The antibody Fv considered here covers a patch of helices and loops on a Fur family peroxide stress response transcriptional regulator from Geovibrionaceae. The patch mixes charged side chains with aliphatic ones and stretches of exposed backbone.

Target sequence: MYNVEHILRSHGLRATAQRLLICGEILDAGHIDIDTLYTRLKKKIISLSLATVYKNIHSLMEAGIVSELNVEGKKTLYELNIHQHIHHICDNCGKIEDLHIETEDVREKIASLSGRNIIGCKITVYGKCSDCA

Starting design: VH: EVQLVQSGAEVKKPGASVKVSCKASGYTFDSAFMHWVRQAPGQGLEWIGGIIPPRGEAKYRRKFQGRVTMTADTSTSTVYMELSSLRSEDTAVYYCTRIDEDSRDKGLDYWGQGTLVTVSS VL: DVQVTQSPSSLSASVGDRVTITCRSSQSLLDRNGDNNLSWYLHKPGKAPQLLIYGASNRASGVPDRFSGSGSGTDFTLTISSLQPEDFATYYCLQDFTFPYTFGQGTKVEIK

Backbone model:
């Protein structure tokens, strides 16, 4: 069970109404592009501007709560950083799936071997999805 | 200009419920986090809870959880606070107030005039 | 819950005096954006509270220059540089960083 208010507070952000709504919609979608997100949010807040949504997305990304998922040839998608997982992208149909595999050991290994302070890791793997196999 | 206009004073018996209204004007209603604060006689200010009007989501101080319900009607730009199972210690002036999400750093910048709720046997 | 504690609980002062009220939070109120989520309010009997200072140090619209706020993190101060007759009231700090929002217990400023 994910508590968006707790996530915001633990990352040093004030739990504003707009941030609660934005994080809630991203959580419900899993992965969502900005236009779809904005359309869903406007159903709740008629006066909401796209500029305001981008401003809040920026703050959430700087805090490490939201990440971009960029796939060549596709709109940028946004997701919450609440579980470590791997993105599997079908090299036939382009379907994006979450593999619920912990990646902390990969981050630790890279930090150890490089001698650098590694603050995050995003892993994307490619191969046919179950529908295309 | 921003205005928050509350319903009139109420006198209630213990065990009853009260529903206080707060009508907002002069700003984009669906962009504000609306809050309720009370002051009992001889006491300080006490935050009761807040509501995000478009979603109807509310946050309550734990001591009021189960007795308070906050709702909003976006078509009339009105928020409501209903407090049930009233006790004599609920006698207080109840204020509605707001935090405007578009100018979120301004605190509780506008306040209703207050509604006196008296609970007496 | 985040607790905020004001000092003093009351004080007596004369018109023209410099008045200082402190507010201490049990947790830091400094957020990731560098904003302090602490505000100050004036409250007189029979009137709604009035916002004086937001973000620890910013005067609200229409608030006279004699009111100033300072501090960061856990320790905050409201200063009235030259007390006026209309300033005799009860003052409250509020943390609005995390739910539940919590007020200080109040500081009553009385005429000496």
């Amino acid at each position: 069970m994910y508590n968006v208010e707790h996530i915001l507070r633990s990352h040093g952000l004030r739990a504003t109404a707009q941030r609660l709504l934005i994080c809630g919609e991203i959580l419900d979608a899993g992965h969502i592009d900005i236009d779809t997100l904005y359309t869903r949010l406007k159903k709740k807040i008629i006066s909401l501007s796209l500029a305001t949504v981008y401003k809040n997305i920026h703050s959430l990304m700087e805090a490490g709560i939201v990440s971009e998922l960029n796939v060549e040839g596709k709109k940028t998608l946004y997701e919450l950083n609440i579980h470590q997982h791997i993105h599997h992208i079908c090299d036939n149909c382009g379907k994006i799936e979450d593999l619920h595999i912990e990646t902390e050991d990969v981050r630790e290994k890279i930090a150890s071997l490089s001698g650098r302070n590694i603050i995050g890791c995003k892993i994307t793997v490619y191969g046919k999805c179950s529908d295309c196999a | 200009e921003v205005q928050l206009v509350q319903s009139g004073a109420e006198v209630k018996k213990p065990g009853a419920s009260v529903k206080v209204s707060c009508k907002a004007s002069g700003y984009t209603f669906d962009s504000a986090f609306m809050h309720w604060v009370r002051q009992a006689p001889g006491q300080g200010l006490e935050w009761i809870g807040g509501i995000i009007p478009p979603r109807g989501e509310a946050k309550y101080r734990r001591k009021f959880q189960g007795r308070v319900t906050m709702t909003a009607d976006t078509s009339t730009s009105t928020v409501y606070m209903e407090l049930s199972s009233l006790r004599s210690e609920d006698t207080a002036v109840y204020y509605c107030t707001r935090i405007d999400e578009d100018s979120r750093d301004k605190g509780l910048d506008y306040w209703g005039q207050g509604t006196l709720v008296t609970v007496s046997s | 819950d985040v607790q905020v504690t004001q000092s003093p609980s009351s004080l007596s002062a004369s018109v023209g005096d410099r008045v200082t009220i402190t507010c201490r939070s049990s947790q830091s109120l400094l957020d990731r954006n560098g904003d302090n989520n602490l505000s100050w309010y004036l409250h007189k009997p029979g009137k709604a509270p009035q916002l004086l200072i937001y973000g620890a140090s910013n005067r609200a619209s229409g608030v006279p220059d004699r009111f100033s706020g300072s501090g960061s993190g856990t320790d905050f101060t409201l200063t009235i540089s030259s007390l006026q007759p209309e300033d005799f009231a009860t003052y409250y700090c509020l943390q609005d960083f995390t739910f539940p929002y919590t007020f200080g217990q109040g500081t009553k400023v009385e005429i000496k």

All structures and effects on binding described here come from computation, and none has been measured. Numbering runs sequentially along each chain. Binder residues carry the prefix VH or VL, and residues without a prefix belong to the target. Each mutant is made from, and compared with, the best design so far, called the template.

The substitution VL R32H scores far below the starting design. In CDR-L1, VL Arg32 lies against Gly12 and Ala63, pairs its backbone with that of Gly12, and forms a hydrogen bond to the backbone of Glu62. With histidine, the Fv cannot be placed reliably on the target. The shorter, stiffer side chain may lack the necessary reach, but there are no dependable new contacts with which to check this.

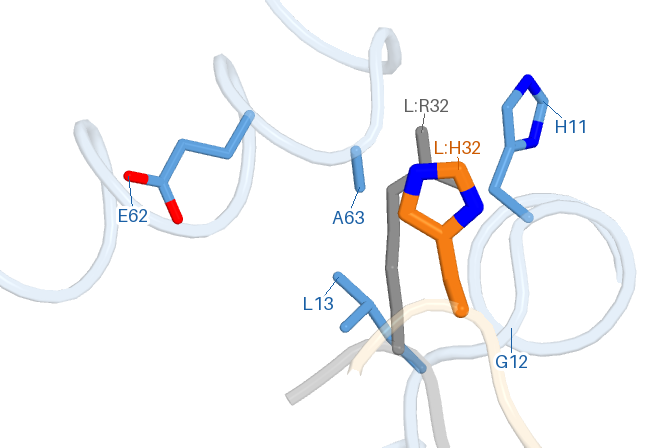
VL R32H is shown near the target's His11, Gly12, Leu13, Glu62 and Ala63, with the old side chain gray, the new one orange and the target's residues blue. Throughout, dashed lines are the polar contacts of just the one model drawn; only those that persist from model to model count as bonds in the text.

VH P54A scores above the template and takes its place. The proline in CDR-H2 rests on Lys44, and alanine keeps that contact while also meeting Leu21. Removing the proline ring probably lets the loop settle closer to this aliphatic part of the target.

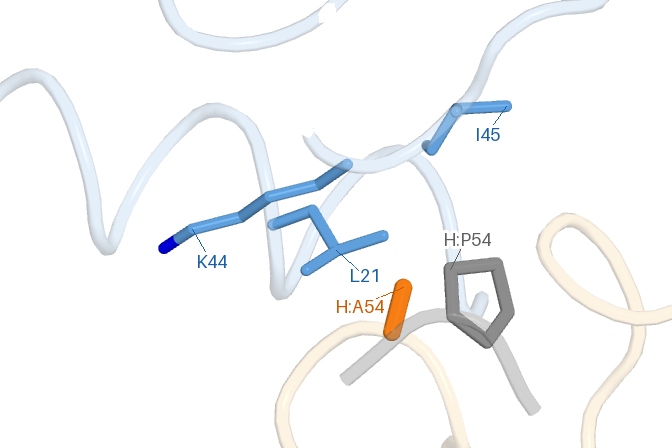
VH P54A is shown beside Leu21, Lys44 and Ile45.

With VL R32M, the design scores below the template. Methionine preserves the backbone pairing with Gly12 and the packing against Gly12, Leu13 and Ala63, and it also touches Glu62. However, it loses the hydrogen bond that arginine makes to the His11 backbone in this template. A long nonpolar side chain apparently supplies only part of what arginine offers.

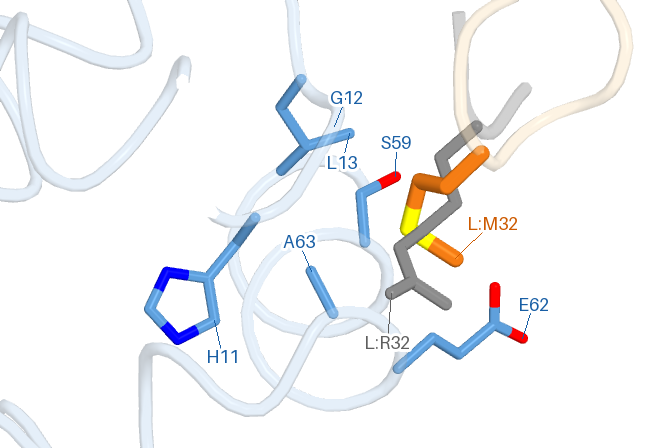
VL R32M is shown with His11, Gly12, Leu13, Ser59, Glu62 and Ala63.

The mutant VH D30T scores above the template and is carried forward. In CDR-H1, the aspartate leans on Ile45 and bonds to the backbone of Ile46, whereas threonine directs a hydrogen bond to the backbone of Lys44. Nearby, VH Thr28 gains a hydrogen bond to Ser47, although VH Ala54 loses its packing against Lys44. The new polar arrangement seems to outweigh the lost contacts.

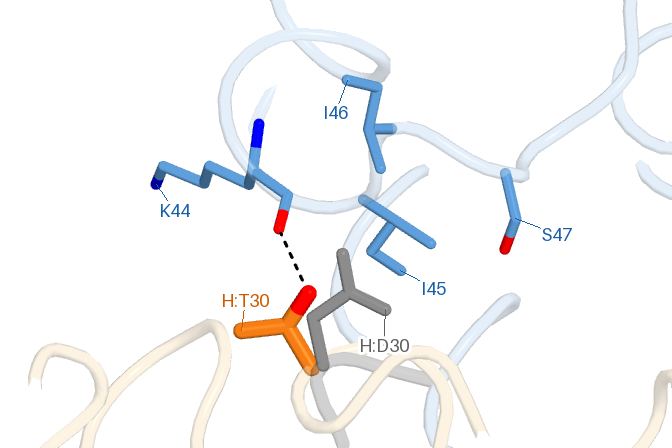
VH D30T is shown alongside Lys44, Ile45, Ile46 and Ser47.

Together, VH S31K + VL N37Q score far below the template. VH Ser31 in CDR-H1 only grazes Ile45 and Ser47, while VL Asn37 in CDR-L1 lies against Arg14. Both replacements are longer and could crowd the interface, but the mutant yields no trustworthy complex, and neither substitution can be singled out.

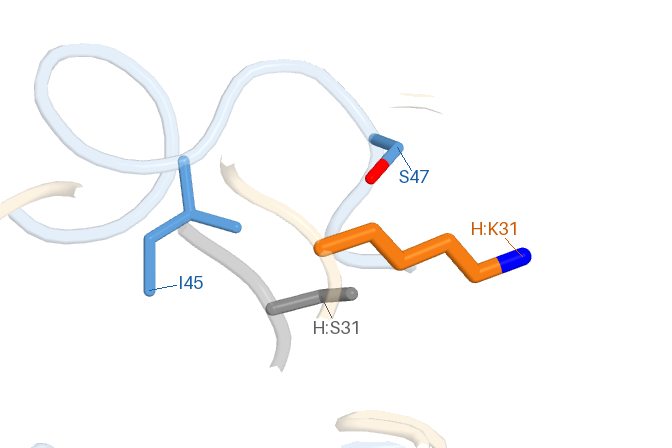
VH S31K is shown near Ile45 and Ser47.

VH K59H scores about level with the template, which keeps its lysine. This CDR-H2 residue both packs against Glu5 and forms a salt bridge with it, and histidine retains only the packing. Meanwhile, VH Phe33 gains contact with Leu20, and VH Arg55 with Gly24. Perhaps these contacts compensate, or the salt bridge contributes little, as is common for ion pairs exposed to water.

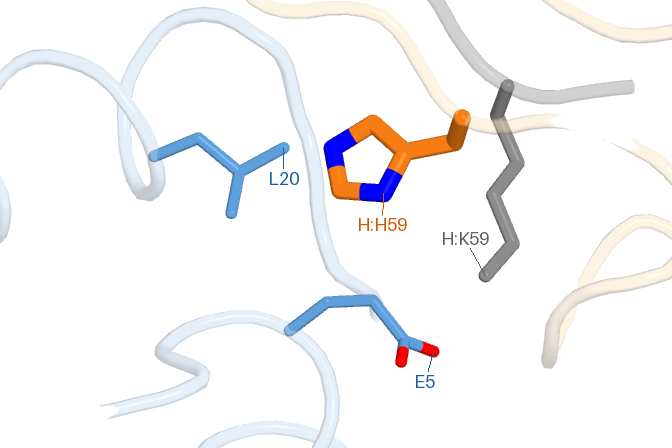
VH K59H is shown with Glu5 and Leu20.

The double mutant VH I99T + VL F99A scores far below the template. Before the change, VH Ile99 in CDR-H3 brushes Arg14, and VL Phe99 in CDR-L3 rests on Glu5. Afterward, the position of the Fv is uncertain. Both substitutions remove hydrophobic bulk, which could cost target contact or support for the loops, and their effects cannot be separated.

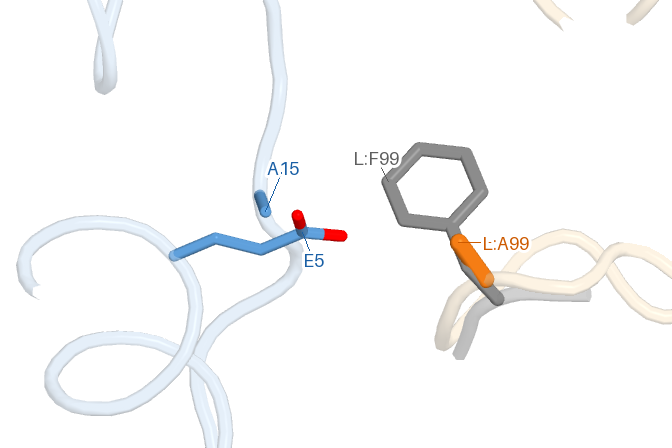
VL F99A is shown beside Glu5 and Ala15.

VH F33M also scores far below the template. The aromatic ring in CDR-H1 sits against Ala17, which methionine scarcely reaches, and the hydrogen bond from VH Thr28 to Ser47 disappears as well. A broad, rigid ring probably covers the small alanine better than a flexible chain does, and it may also steady the loop.

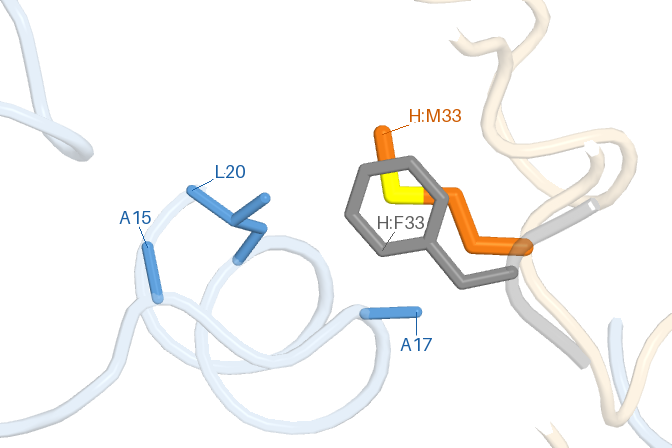
VH F33M is shown with Ala15, Ala17 and Leu20.

Introducing VH T30Y gives a mutant that scores far below the template. Tyrosine packs against Lys44 but gives up threonine's hydrogen bond to that residue's backbone. Further packing appears between VH Ser31 and Ile45, VH Phe33 and Leu20, and VH Ile52 and Leu21. These additions do not rescue the design, suggesting that a compact hydrogen-bonding residue suits this site better than a bulky one.

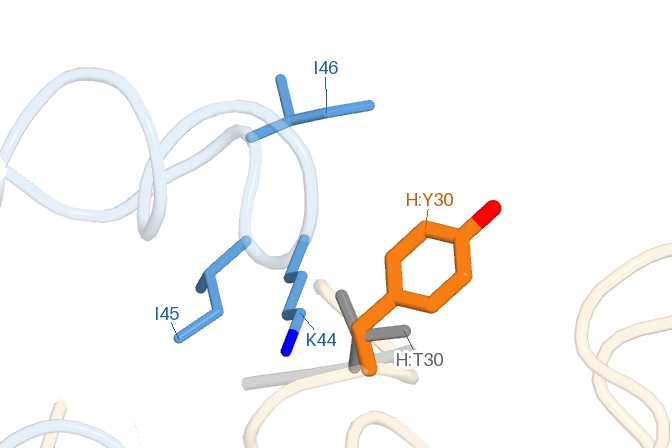
VH T30Y is shown next to Lys44, Ile45 and Ile46.

The combination VH T28R + VL F97L scores far below the template. VH Thr28 in CDR-H1 touches Ser47 and forms a hydrogen bond with it, while VL Phe97 in CDR-L3 lies across Gly12 and Arg14. Arginine may be too large for the first site, and leucine lacks the flat face that an aromatic ring offers to glycine and arginine. No reliable structure of the complex emerges, so either substitution, or both, could be responsible.

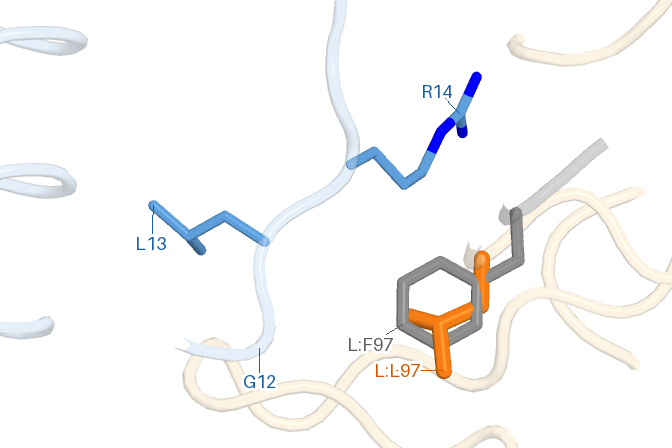
VL F97L is shown beside Gly12, Leu13 and Arg14.

VL R32S scores below the template. Serine keeps the backbone pairing with Gly12, adds hydrogen bonds to the backbones of His11 and Gly12, and touches Leu13, as VL Phe97 now does. It loses arginine's packing against Gly12 and Ala63. Since methionine retains that packing and also falls short, arginine's advantage may lie in combining length with a charged, hydrogen-bonding tip. Serine costs less than histidine despite being shorter, which suggests that the histidine ring also fits poorly.

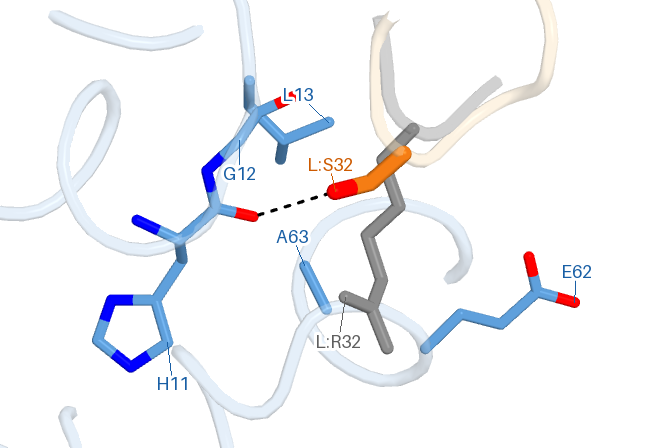
VL R32S is shown with His11, Gly12, Leu13, Glu62 and Ala63.

The pair VH R55N + VL N33D scores above the template, and both substitutions are carried forward. In CDR-H2, asparagine rests on Leu21 just as arginine does, and the neighboring VH Ala54 regains its contact with Lys44. In CDR-L1, VL Asn33 only skims Leu13, Arg19 and Ser59, whereas aspartate forms a salt bridge with Arg19 and a hydrogen bond to Ser59. Placing a negative charge beside Arg19 with little change in shape is a plausible source of the gain, but neither substitution is tested alone.

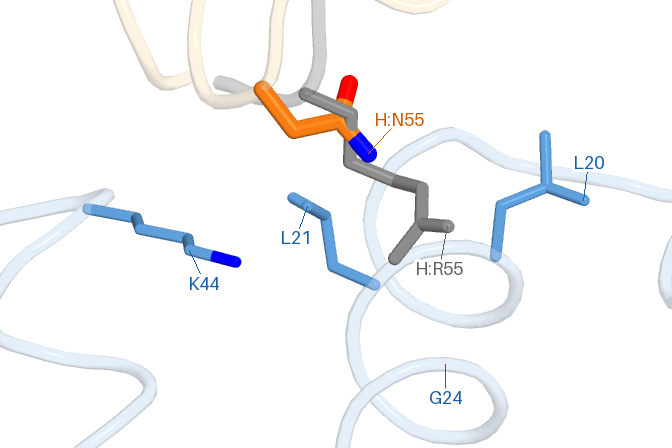
VH R55N is shown near Leu20, Leu21, Gly24 and Lys44.

With VH I99L, the mutant scores about the same as the template, and isoleucine stays. Both side chains make only glancing contact with Arg14 from CDR-H3. They match in size and hydrophobicity, and the difference in branching appears to matter little here.

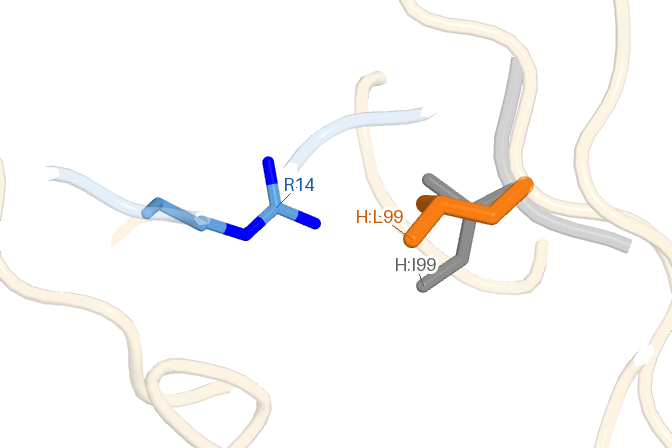
VH I99L is shown beside Arg14.

VH D100E scores roughly even with the template and is not retained. Neither acidic side chain makes lasting contact with the target from this CDR-H3 position, which probably explains why the extra methylene group is tolerated. Elsewhere, VL Tyr101 gains a hydrogen bond to Arg14 and VH Ala54 loses its packing against Lys44, with no clear net effect.

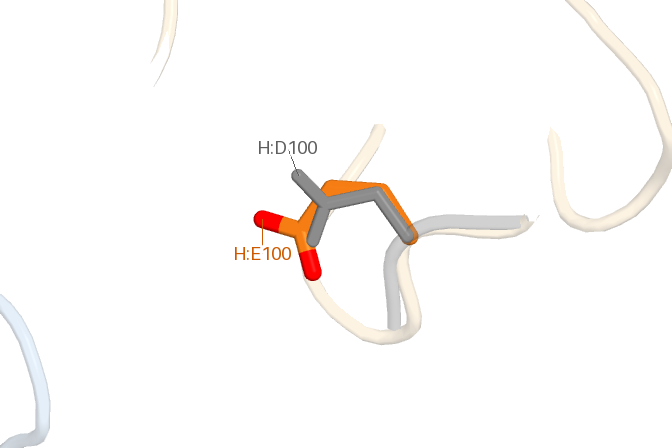
VH D100E is shown with no target residue close enough to be drawn.

The mutant VH T30I scores below the template. Isoleucine is branched like threonine but has no hydroxyl group, so it trades the hydrogen bond to the Lys44 backbone for packing against Lys44 and Ile45. VH Phe33 also meets Leu20, and VL Arg32 meets Leu13. As with tyrosine, added packing does not seem to repay the loss of this hydrogen bond, which only threonine makes among the four residues compared here.

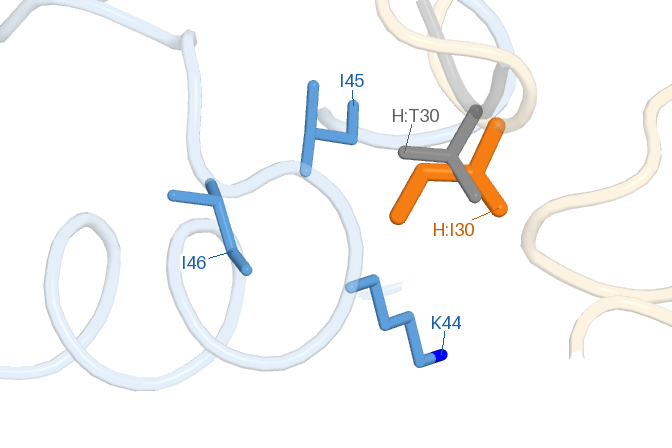
VH T30I is shown alongside Lys44, Ile45 and Ile46.

VL D96A + VL Y101T scores far below the template. In CDR-L3, VL Asp96 holds Arg14 through both a salt bridge and a hydrogen bond from its own backbone, whereas alanine hardly reaches it. VL Tyr101, in the same loop, grazes Arg14, and threonine has no persistent contact with the target. Arg14 picks up packing from VH Lys106 and a hydrogen bond from VL Asn37, while VL Arg32 loses its packing against Gly12. Depriving Arg14 of an acidic partner is a likely cause of the drop, although removal of the tyrosine ring may contribute too.

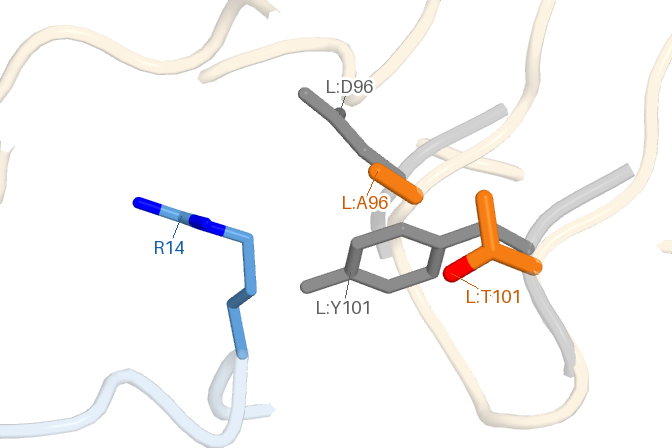
VL D96A + VL Y101T is shown with Arg14.

The best design of the series carries VH D30T + VH P54A + VH R55N + VL N33D. It scores far above the starting design, and its interface is predicted with confidence.

Final design: VH: EVQLVQSGAEVKKPGASVKVSCKASGYTFTSAFMHWVRQAPGQGLEWIGGIIPANGEAKYRRKFQGRVTMTADTSTSTVYMELSSLRSEDTAVYYCTRIDEDSRDKGLDYWGQGTLVTVSS VL: DVQVTQSPSSLSASVGDRVTITCRSSQSLLDRDGDNNLSWYLHKPGKAPQLLIYGASNRASGVPDRFSGSGSGTDFTLTISSLQPEDFATYYCLQDFTFPYTFGQGTKVEIK

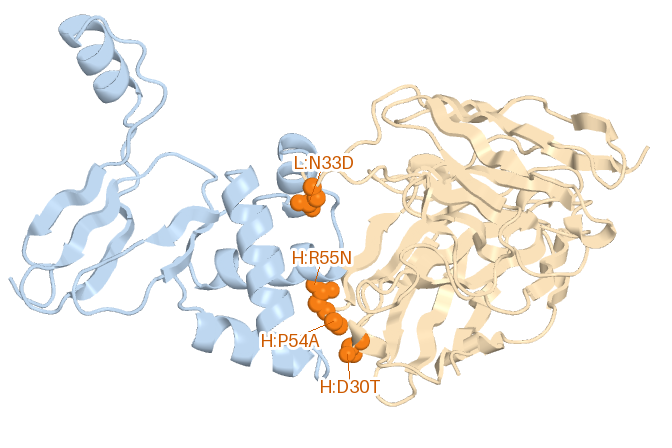
The whole final complex is shown with the target pale blue, the binder pale orange and the side chains that differ from the starting design as orange spheres.

For this target, the predictions favor a binder that meets Arg14 and Arg19 with acidic side chains. VL Asp96 and VH Glu101 pair with Arg14, and VL Asp33 pairs with Arg19, although the evidence for the two aspartates comes from double mutants and the glutamate is never varied. Single substitutions give firmer guidance at four positions. VL 32 does best with arginine, which is long enough to lie along Gly12 and Ala63 and can also bond to the target's backbone. VH 30 favors threonine, with a compact hydroxyl for the Lys44 backbone. VH 33 favors an aromatic ring over Ala17, and VH 54 favors alanine over proline beside Leu21. The phenylalanines at VL 97 and VL 99 also appear worth keeping, though each is replaced only as part of a pair.

The predictions tolerate histidine at VH 59 and conservative changes at VH 99 and VH 100, with no gain from any of them. They disfavor bulky or nonpolar residues at VH 30, shorter or nonpolar ones at VL 32, a flexible chain at VH 33, and combinations that strip charge or aromatic rings from CDR-L3. In particular, extra packing on this surface does not improve predicted binding when it comes at the cost of a well-placed hydrogen bond to the target's backbone.